Target, the transcription termination/antitermination protein NusG from a Lentisphaerota bacterium: MSEAEKIQGQWYTLQVLSNQENKVRDTLNRQLQLEDSVPVYEVCIPTGEVSDVKQGRRKTVDRKIYPGYVFVRMDLYREDGTIDERAWYFIKNIQGVISFMGGEHPLPLSESELLAFPPPMGPEVNAVAAPRKMWKVGDRVVITEGAFEGFEGTIAAVDDERQRLTIEVVIFDRKTPAELEFWQVEAAEV

Starting design, a 63-residue minibinder: SPSERRMAMEIVEVLMSDVRSILRALIREAASSGNSERYKSMIDEVVDILQLLDYIQNYLRNQ

In silico complex, binder last:
């Protein structure tokens, strides 16, 4: 890494309203586009996947490692150690933000604390791999959710980018296409 | 509104469950009767209804 690529700012933890993490992130990013010279550089909601690898099943919801928290990289303190009030109120006025963790004297995450996080906060070795393609055209599956729950079908197309499947469901000799997500099917056994 | 969409989705889920039960019953009767041709038209109609419900559910999710 060159010296010119040193990352500015430190990571701070925000307490946010339950289930408002994405809204806070989106609002903060939008407001950053409207405001020049605010020393807020990056917003992160650390995510991970909870899955049963043996069954190929996982939930498509709640991939957050730290529910109720949003992380921001910013310069909160001036060189004299006092809080930059412009940066402080920029964060505090975001709808859905309860407070900085630590209240009136927030401490940034230390380098050792950041080691436990995935990128961009932590090292690349902590990256959660994108869900692997579990399905190929021709695979036999059982539909576990939706209109055709409980029926078997054959995968006709795989959209790896959106993680969606087109399944040909055969019902009494009738072939019926269905579109499902990777996690709404499971392998047909034996 | 969000609450109206949620209620409509719950109604569609109930209907889909009921229609699936009917479809399974028709398939069982077709298999046990030994005369599957008699039930084909009814099965096709129920599958059409299930596809419509699936379409409505996807429409509601993408609102």

The binder lays two helices across a site built around two target loops. On one side, binder residues M16, R20, R24, L50 and D54 meet the target loop from G146 to E149. On the other, binder residues A30, S36 and I43 gather around target F172, while D44, V47, D48 and Q51 face the strand carrying target R174 and T176. Binder L23 lies against target F151 and I171.

All structures and binding effects here come from a prediction model, not from laboratory tests. Mutations are always in the binder. Residue numbers above 63 belong to the target, and lower ones belong to the binder unless I say otherwise.

## Mutant 1: M16Q

Applied to this binder, M16Q is predicted to be neutral for binding. M16, in helix 1, rests against target G146 and A147. Glutamine keeps only the A147 contact, and the binder shifts on the target. A polar side chain of similar length seems to serve about as well here. The starting design stays.

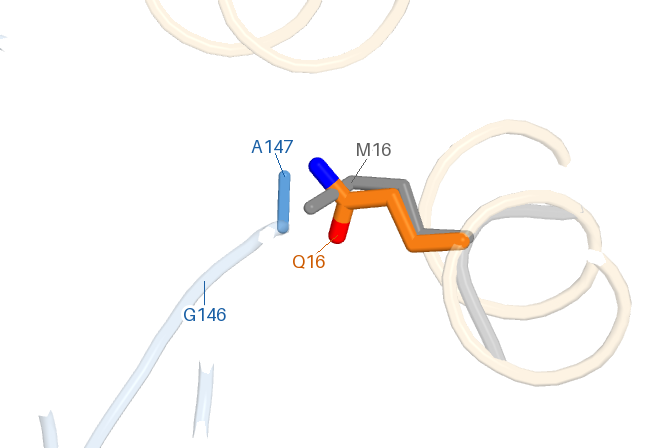
M16Q beside target G146 and A147, with the old side chain in gray, the new one in orange and target residues in blue. Only one of the repeated predictions is pictured each time, with dashes for its possible hydrogen bonds; the text counts only contacts that most of the models share.

## Mutant 2: Q57T

For the Q57T variant, the predicted affinity holds steady. Q57, in helix 2, only grazes target G146, and the shorter threonine makes no lasting contact. The pose moves, but there is apparently little to lose at this position. Q57 stays.

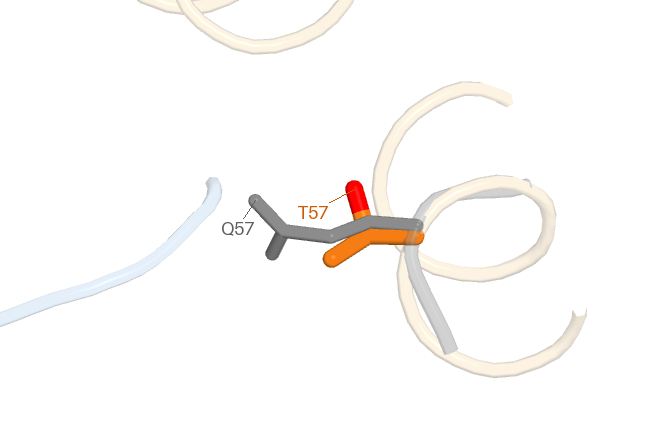
Q57T, with the old binder overlaid on the new pose and no target residue near enough to draw.

## Mutant 3: I43V

Let's talk about I43V. It leaves modelled binding about the same. Valine is one carbon smaller but still reaches target F172 from helix 2. Elsewhere, V47 picks up target F148 and R20 stops leaning on A147. Either branched hydrophobe seems adequate beside F172, and the mutation is not kept.

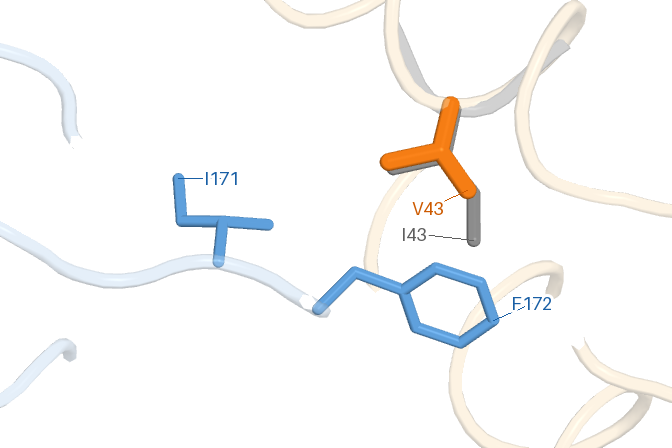
I43V next to target I171 and F172.

## Mutant 4: S32E

Per the model, S32E probably does not alter affinity for the target. Neither serine nor glutamate at this helix 1 position holds a contact with NusG, which likely explains why the added charge goes unnoticed. R20 again loses its packing against A147. The starting design is still the best so far.

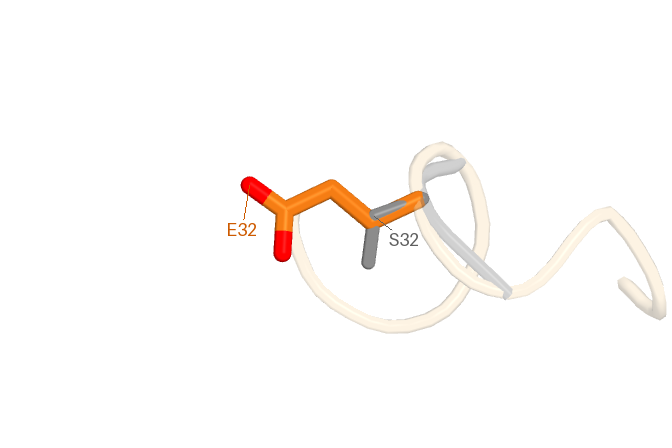
S32E, with no target residue close enough to be shown.

## Mutant 5: D54Q

D54Q is predicted to be strongly beneficial for binding. D54, in helix 2, simply sits against target A147. Glutamine hydrogen-bonds to the A147 backbone and reaches target L180. The binder also resettles: R5 meets target L17, R20 moves its packing from A147 to F151, and Q51 bonds to the backbone of P177.

Glutamine is longer than aspartate, and its amide can donate a hydrogen bond to a backbone carbonyl, which a carboxylate cannot. That plausibly drives the gain, helped by the new pose. This becomes the best design so far.

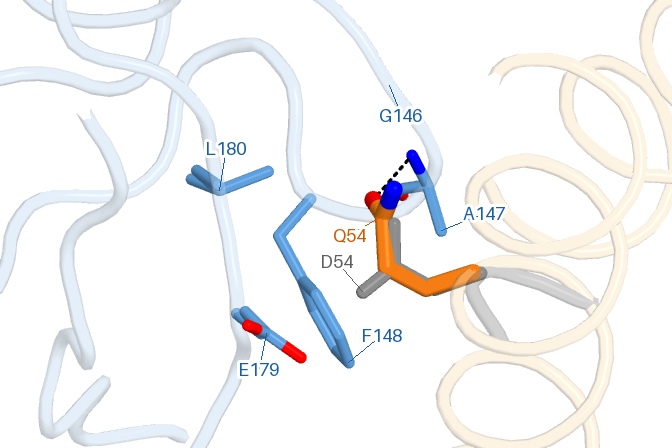
D54Q among target G146, A147, F148, E179 and L180.

## Mutant 6: R24M

For the R24M variant, the computed affinity declines sharply. In the current pose, R24 in helix 1 hydrogen-bonds to the backbone of target E149 and lies against F151. Methionine preserves the F151 contact, but its side chain has no donor, and the pose changes. Hydrophobic contact alone appears insufficient here, so R24 stays.

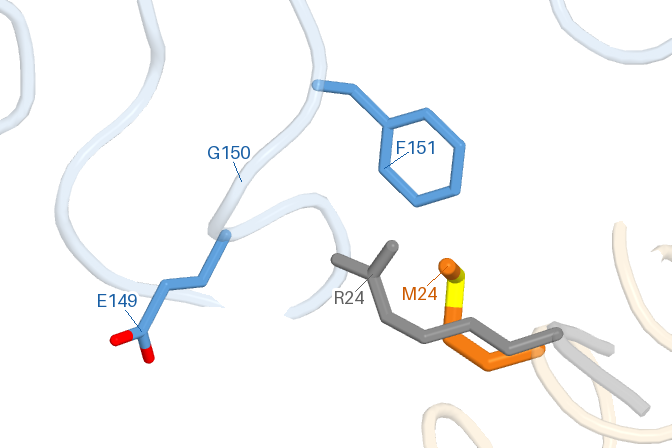
R24M near target E149, G150 and F151.

## Mutant 7: V47I

Now take V47I. It is predicted to help binding. Both residues touch target I171, R174 and T176 from helix 2, so the contacts alone don't explain the gain. My guess is that the extra carbon fills the space more snugly while preserving the beta-branched shape. V47I joins D54Q in the best design so far.

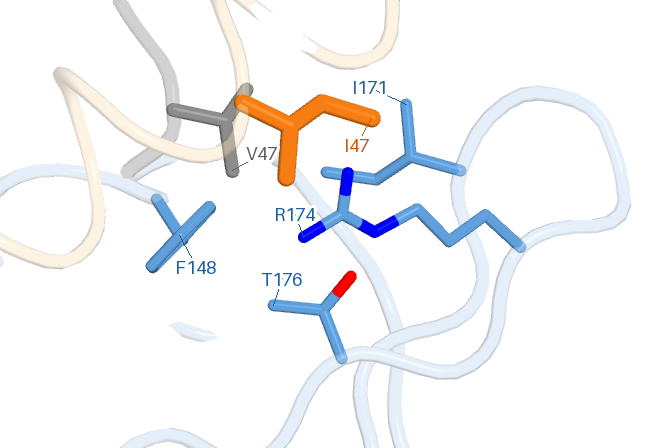
V47I with target F148, I171, R174 and T176.

## Mutant 8: R20H

Per the model, R20H probably lowers affinity a great deal. From helix 1, R20 hydrogen-bonds to the backbone of target G146 and A147, forms a salt bridge with E149 and rests on F151. Histidine contacts only E149, through packing and a bond to its backbone. Shorter and mostly uncharged, it presumably cannot span the loop as arginine does. R20 is retained.

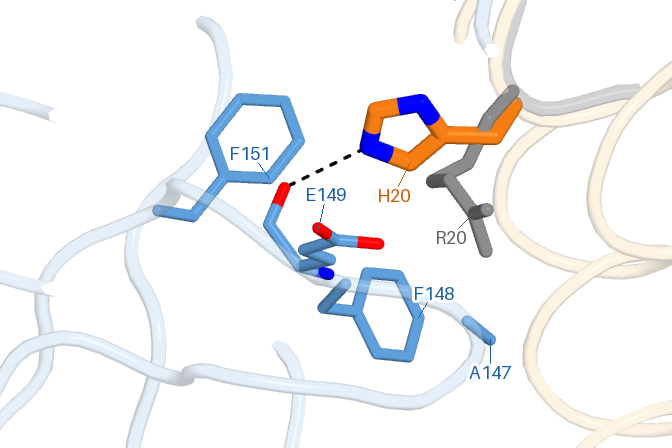
R20H alongside target A147, F148, E149 and F151.

## Mutant 9: R5Q

In this binder, R5Q is expected to be neutral for binding. R5, early in helix 1, lies against target L17, which glutamine hardly reaches. That contact seems to contribute little, and the best design so far is unchanged.

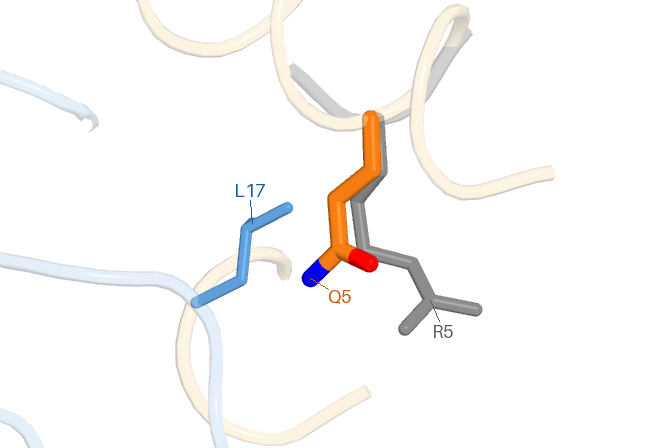
R5Q beside target L17.

## Mutant 10: R24A, S36D, D48K, L50A

For the variant with R24A, S36D, D48K and L50A, predicted affinity falls steeply. Positions 24, 36 and 48 all let go of the target, giving up E149 and F151, F172, and the R174 salt bridge, respectively. A50 still touches F148 but no longer A147. The R20 bond to A147 goes too, as do the D44 backbone bond and I47 packing with R174. New contacts from I27, N35 and Q57 don't compensate.

Given R24M, losing R24 is a likely contributor, and a lysine facing target R174 looks unfavorable, but the blame cannot be divided. None of these mutations is kept.

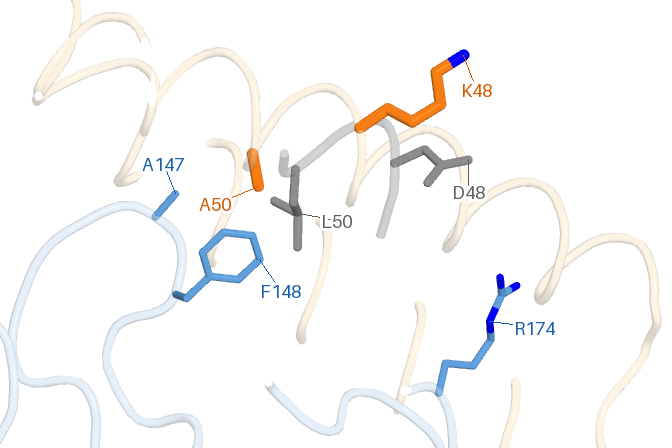
L50A and D48K with target A147, F148 and R174.

## Mutant 11: I43V, D44N, D48N, L50V

Consider I43V, D44N, D48N and L50V together. They badly hurt predicted binding. Beforehand, these helix 2 positions supply packing on target F172 (I43), salt bridges to R174 (D44 and D48), and packing on A147 and F148 (L50). The model cannot place the mutant reliably, so there are no new contacts to read.

Neutralizing both acids while trimming both hydrophobes may remove too much at once, although I43V alone is tolerated in the starting design. The set is dropped.

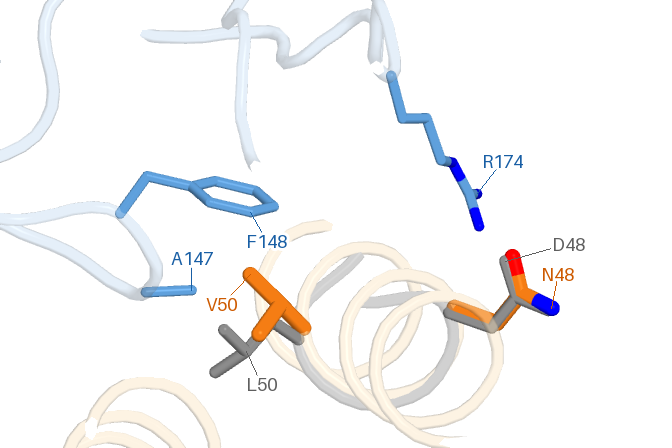
L50V and D48N, overlaid on the earlier design's pose, with target A147, F148 and R174.

## Mutant 12: D44W

According to the model, D44W probably leaves affinity where it is. D44 forms a salt bridge with target R174 and also bonds to it through its own backbone. Tryptophan keeps the backbone bond, lies against R174 and adds a hydrogen bond to the F172 backbone. Meanwhile, Q51 loses its bond to R174 and Q54 comes off L180. It looks like an even trade, suggesting that this acid is replaceable. D44 stays.

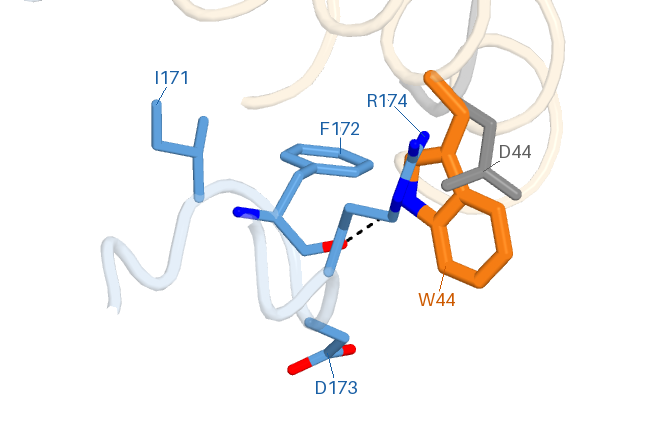
D44W next to target I171, F172, D173 and R174.

## Mutant 13: R61P

Applied here, R61P is predicted to be detrimental to binding. R61, near the end of helix 2, makes a backbone-to-backbone hydrogen bond with target S18 and a salt bridge with E145. Proline makes neither. The N62 bond to R164 and the Q54 contact with L180 also disappear, though Y59 gains a bond to E179. Proline lacks both the charge and a backbone NH, and may distort the helix end. R61 stays.

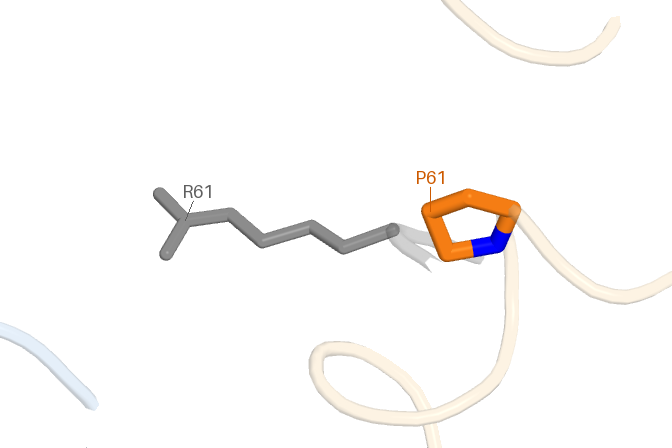
R61P, with the old binder superposed on the new pose and no target residue within drawing range.

## Mutant 14: Q54L

For the Q54L variant, modelled affinity drops a long way. Leucine exchanges the bond to the target A147 backbone and the L180 contact for packing on F148 and A178. R20 also loses its bond to A147, and R61 its salt bridge to E145. Aspartate and leucine both lack a side-chain donor and both fare far worse than glutamine, which points to that hydrogen bond as the useful feature. Q54 is retained.

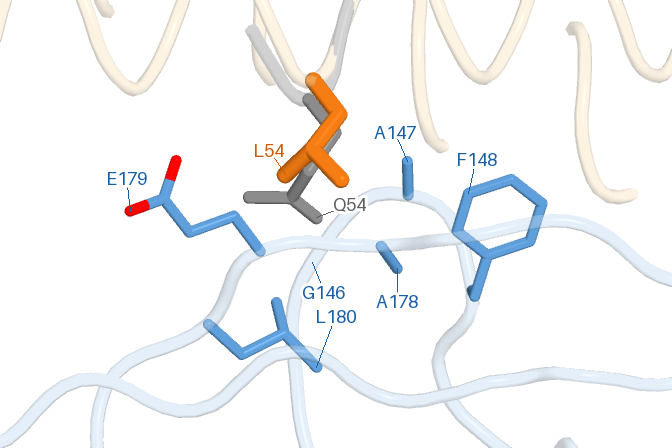
Q54L among target A147, F148, A178 and L180.

## Mutant 15: M16Y

Let's look at M16Y. It hurts computed binding severely. Tyrosine touches target G146 and A147 just as methionine does, so the contacts offer no clear explanation, but the binder does shift. Since flexible glutamine is tolerated here, a bulky, rigid ring may be too much so close to the loop. The mutation is discarded.

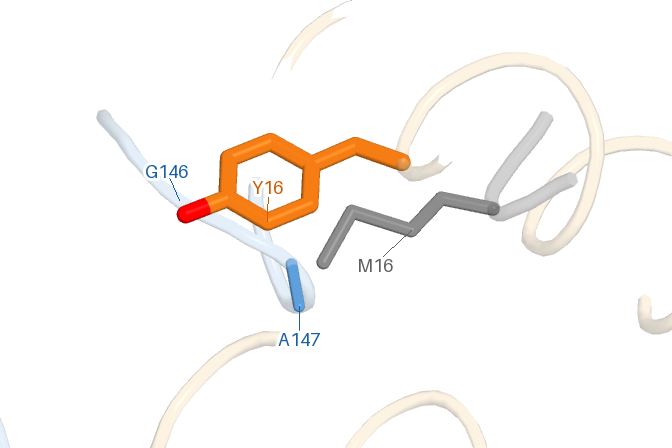
M16Y against target G146 and A147.

## Mutant 16: M16Q, S36R, K40R, N62R

Per the model, combining M16Q, S36R, K40R and N62R probably boosts affinity. Q16 keeps methionine's contacts with target G146 and A147. In helix 2, R36 still touches F172 and adds a salt bridge to D173. K40 has no stable contact, whereas R40 lies on F172 and bonds to its backbone. R62 trades asparagine's hydrogen bonds to target S18 and R164 for a salt bridge with E179, while resting against the like-charged R164. Q51 loses its bond to R174.

M16Q alone is neutral in the starting design, so the arginines are the likelier source of the gain, though none is tested separately. All four mutations enter the best design so far.

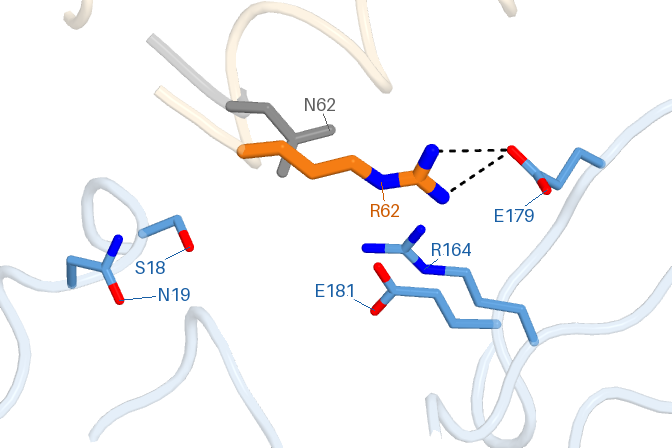
N62R with target S18, N19, R164, E179 and E181.

## Mutant 17: P2Y, R36S, I47L, Q51H

Applied together, P2Y, R36S, I47L and Q51H are predicted to be very detrimental to binding. P2, at the start of helix 1, only brushes target L17 and Q20, while tyrosine lies against target L17, Q95 and G96 and bonds to the backbone of G96 and V97. H51 keeps the F148 and P177 contacts and turns packing on T176 into a hydrogen bond, and R62 gains a salt bridge to E181.

Against that, S36 loses the D173 salt bridge, and L47 holds only I171, leaving R174 and T176. Losses in the main site may outweigh gains at its edge, but no single mutation can be blamed. The set is not kept.

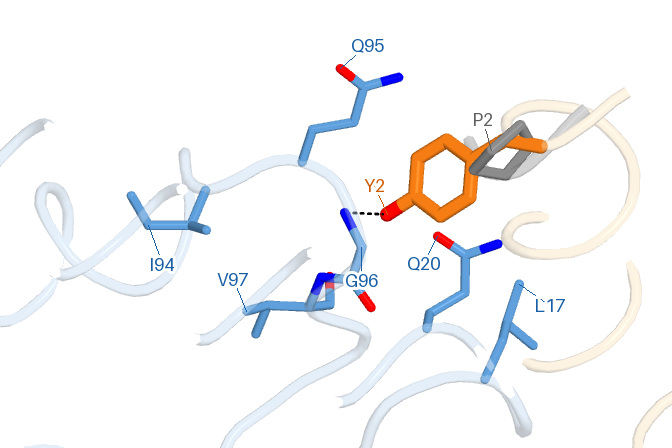
P2Y near target L17, Q20, Q95, G96 and V97.

## The final design and what the target favors

The best design overall is mutant 16, which carries M16Q, S36R, K40R, V47I, D54Q and N62R. It is predicted to bind far better than the start, and its interface is modelled with confidence.

Final sequence: SPSERRMAMEIVEVLQSDVRSILRALIREAASSGNRERYRSMIDEVIDILQLLQYIQNYLRRQ

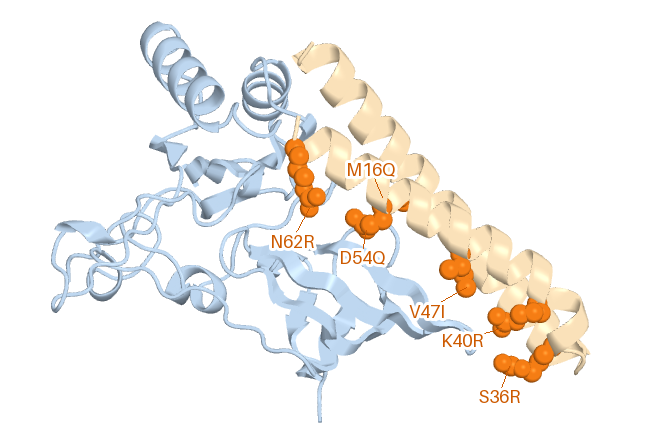
The whole final complex, with the target in pale blue, the binder in pale orange and side chains that differ from the start as orange spheres.

Above all, the predictions favor long hydrogen-bond donors facing the backbone of the target's G146 to E149 loop: arginine at binder positions 20 and 24, and glutamine at 54. Beside them they favor close hydrophobic packing, with isoleucine preferred to valine at 47. Binder L23, I43 and L50 cover target F151, F172 and F148, although their individual importance is less well established.

Around that center, the favored design pairs charges: binder D44 and D48 with target R174, R36 with D173, R61 with E145, and R62 with E179, while R40 engages F172. Most of that evidence comes from combined mutations, and position 44 also accepts tryptophan. Position 16 suits a slender, flexible residue such as methionine or glutamine, and positions 5, 32 and 57 are indifferent to the changes tried.

The predictions argue against histidine at 20, hydrophobic replacements at 24 or 54, a bulky ring at 16, proline at 61, and stripping several acidic and packing contacts from helix 2 at once.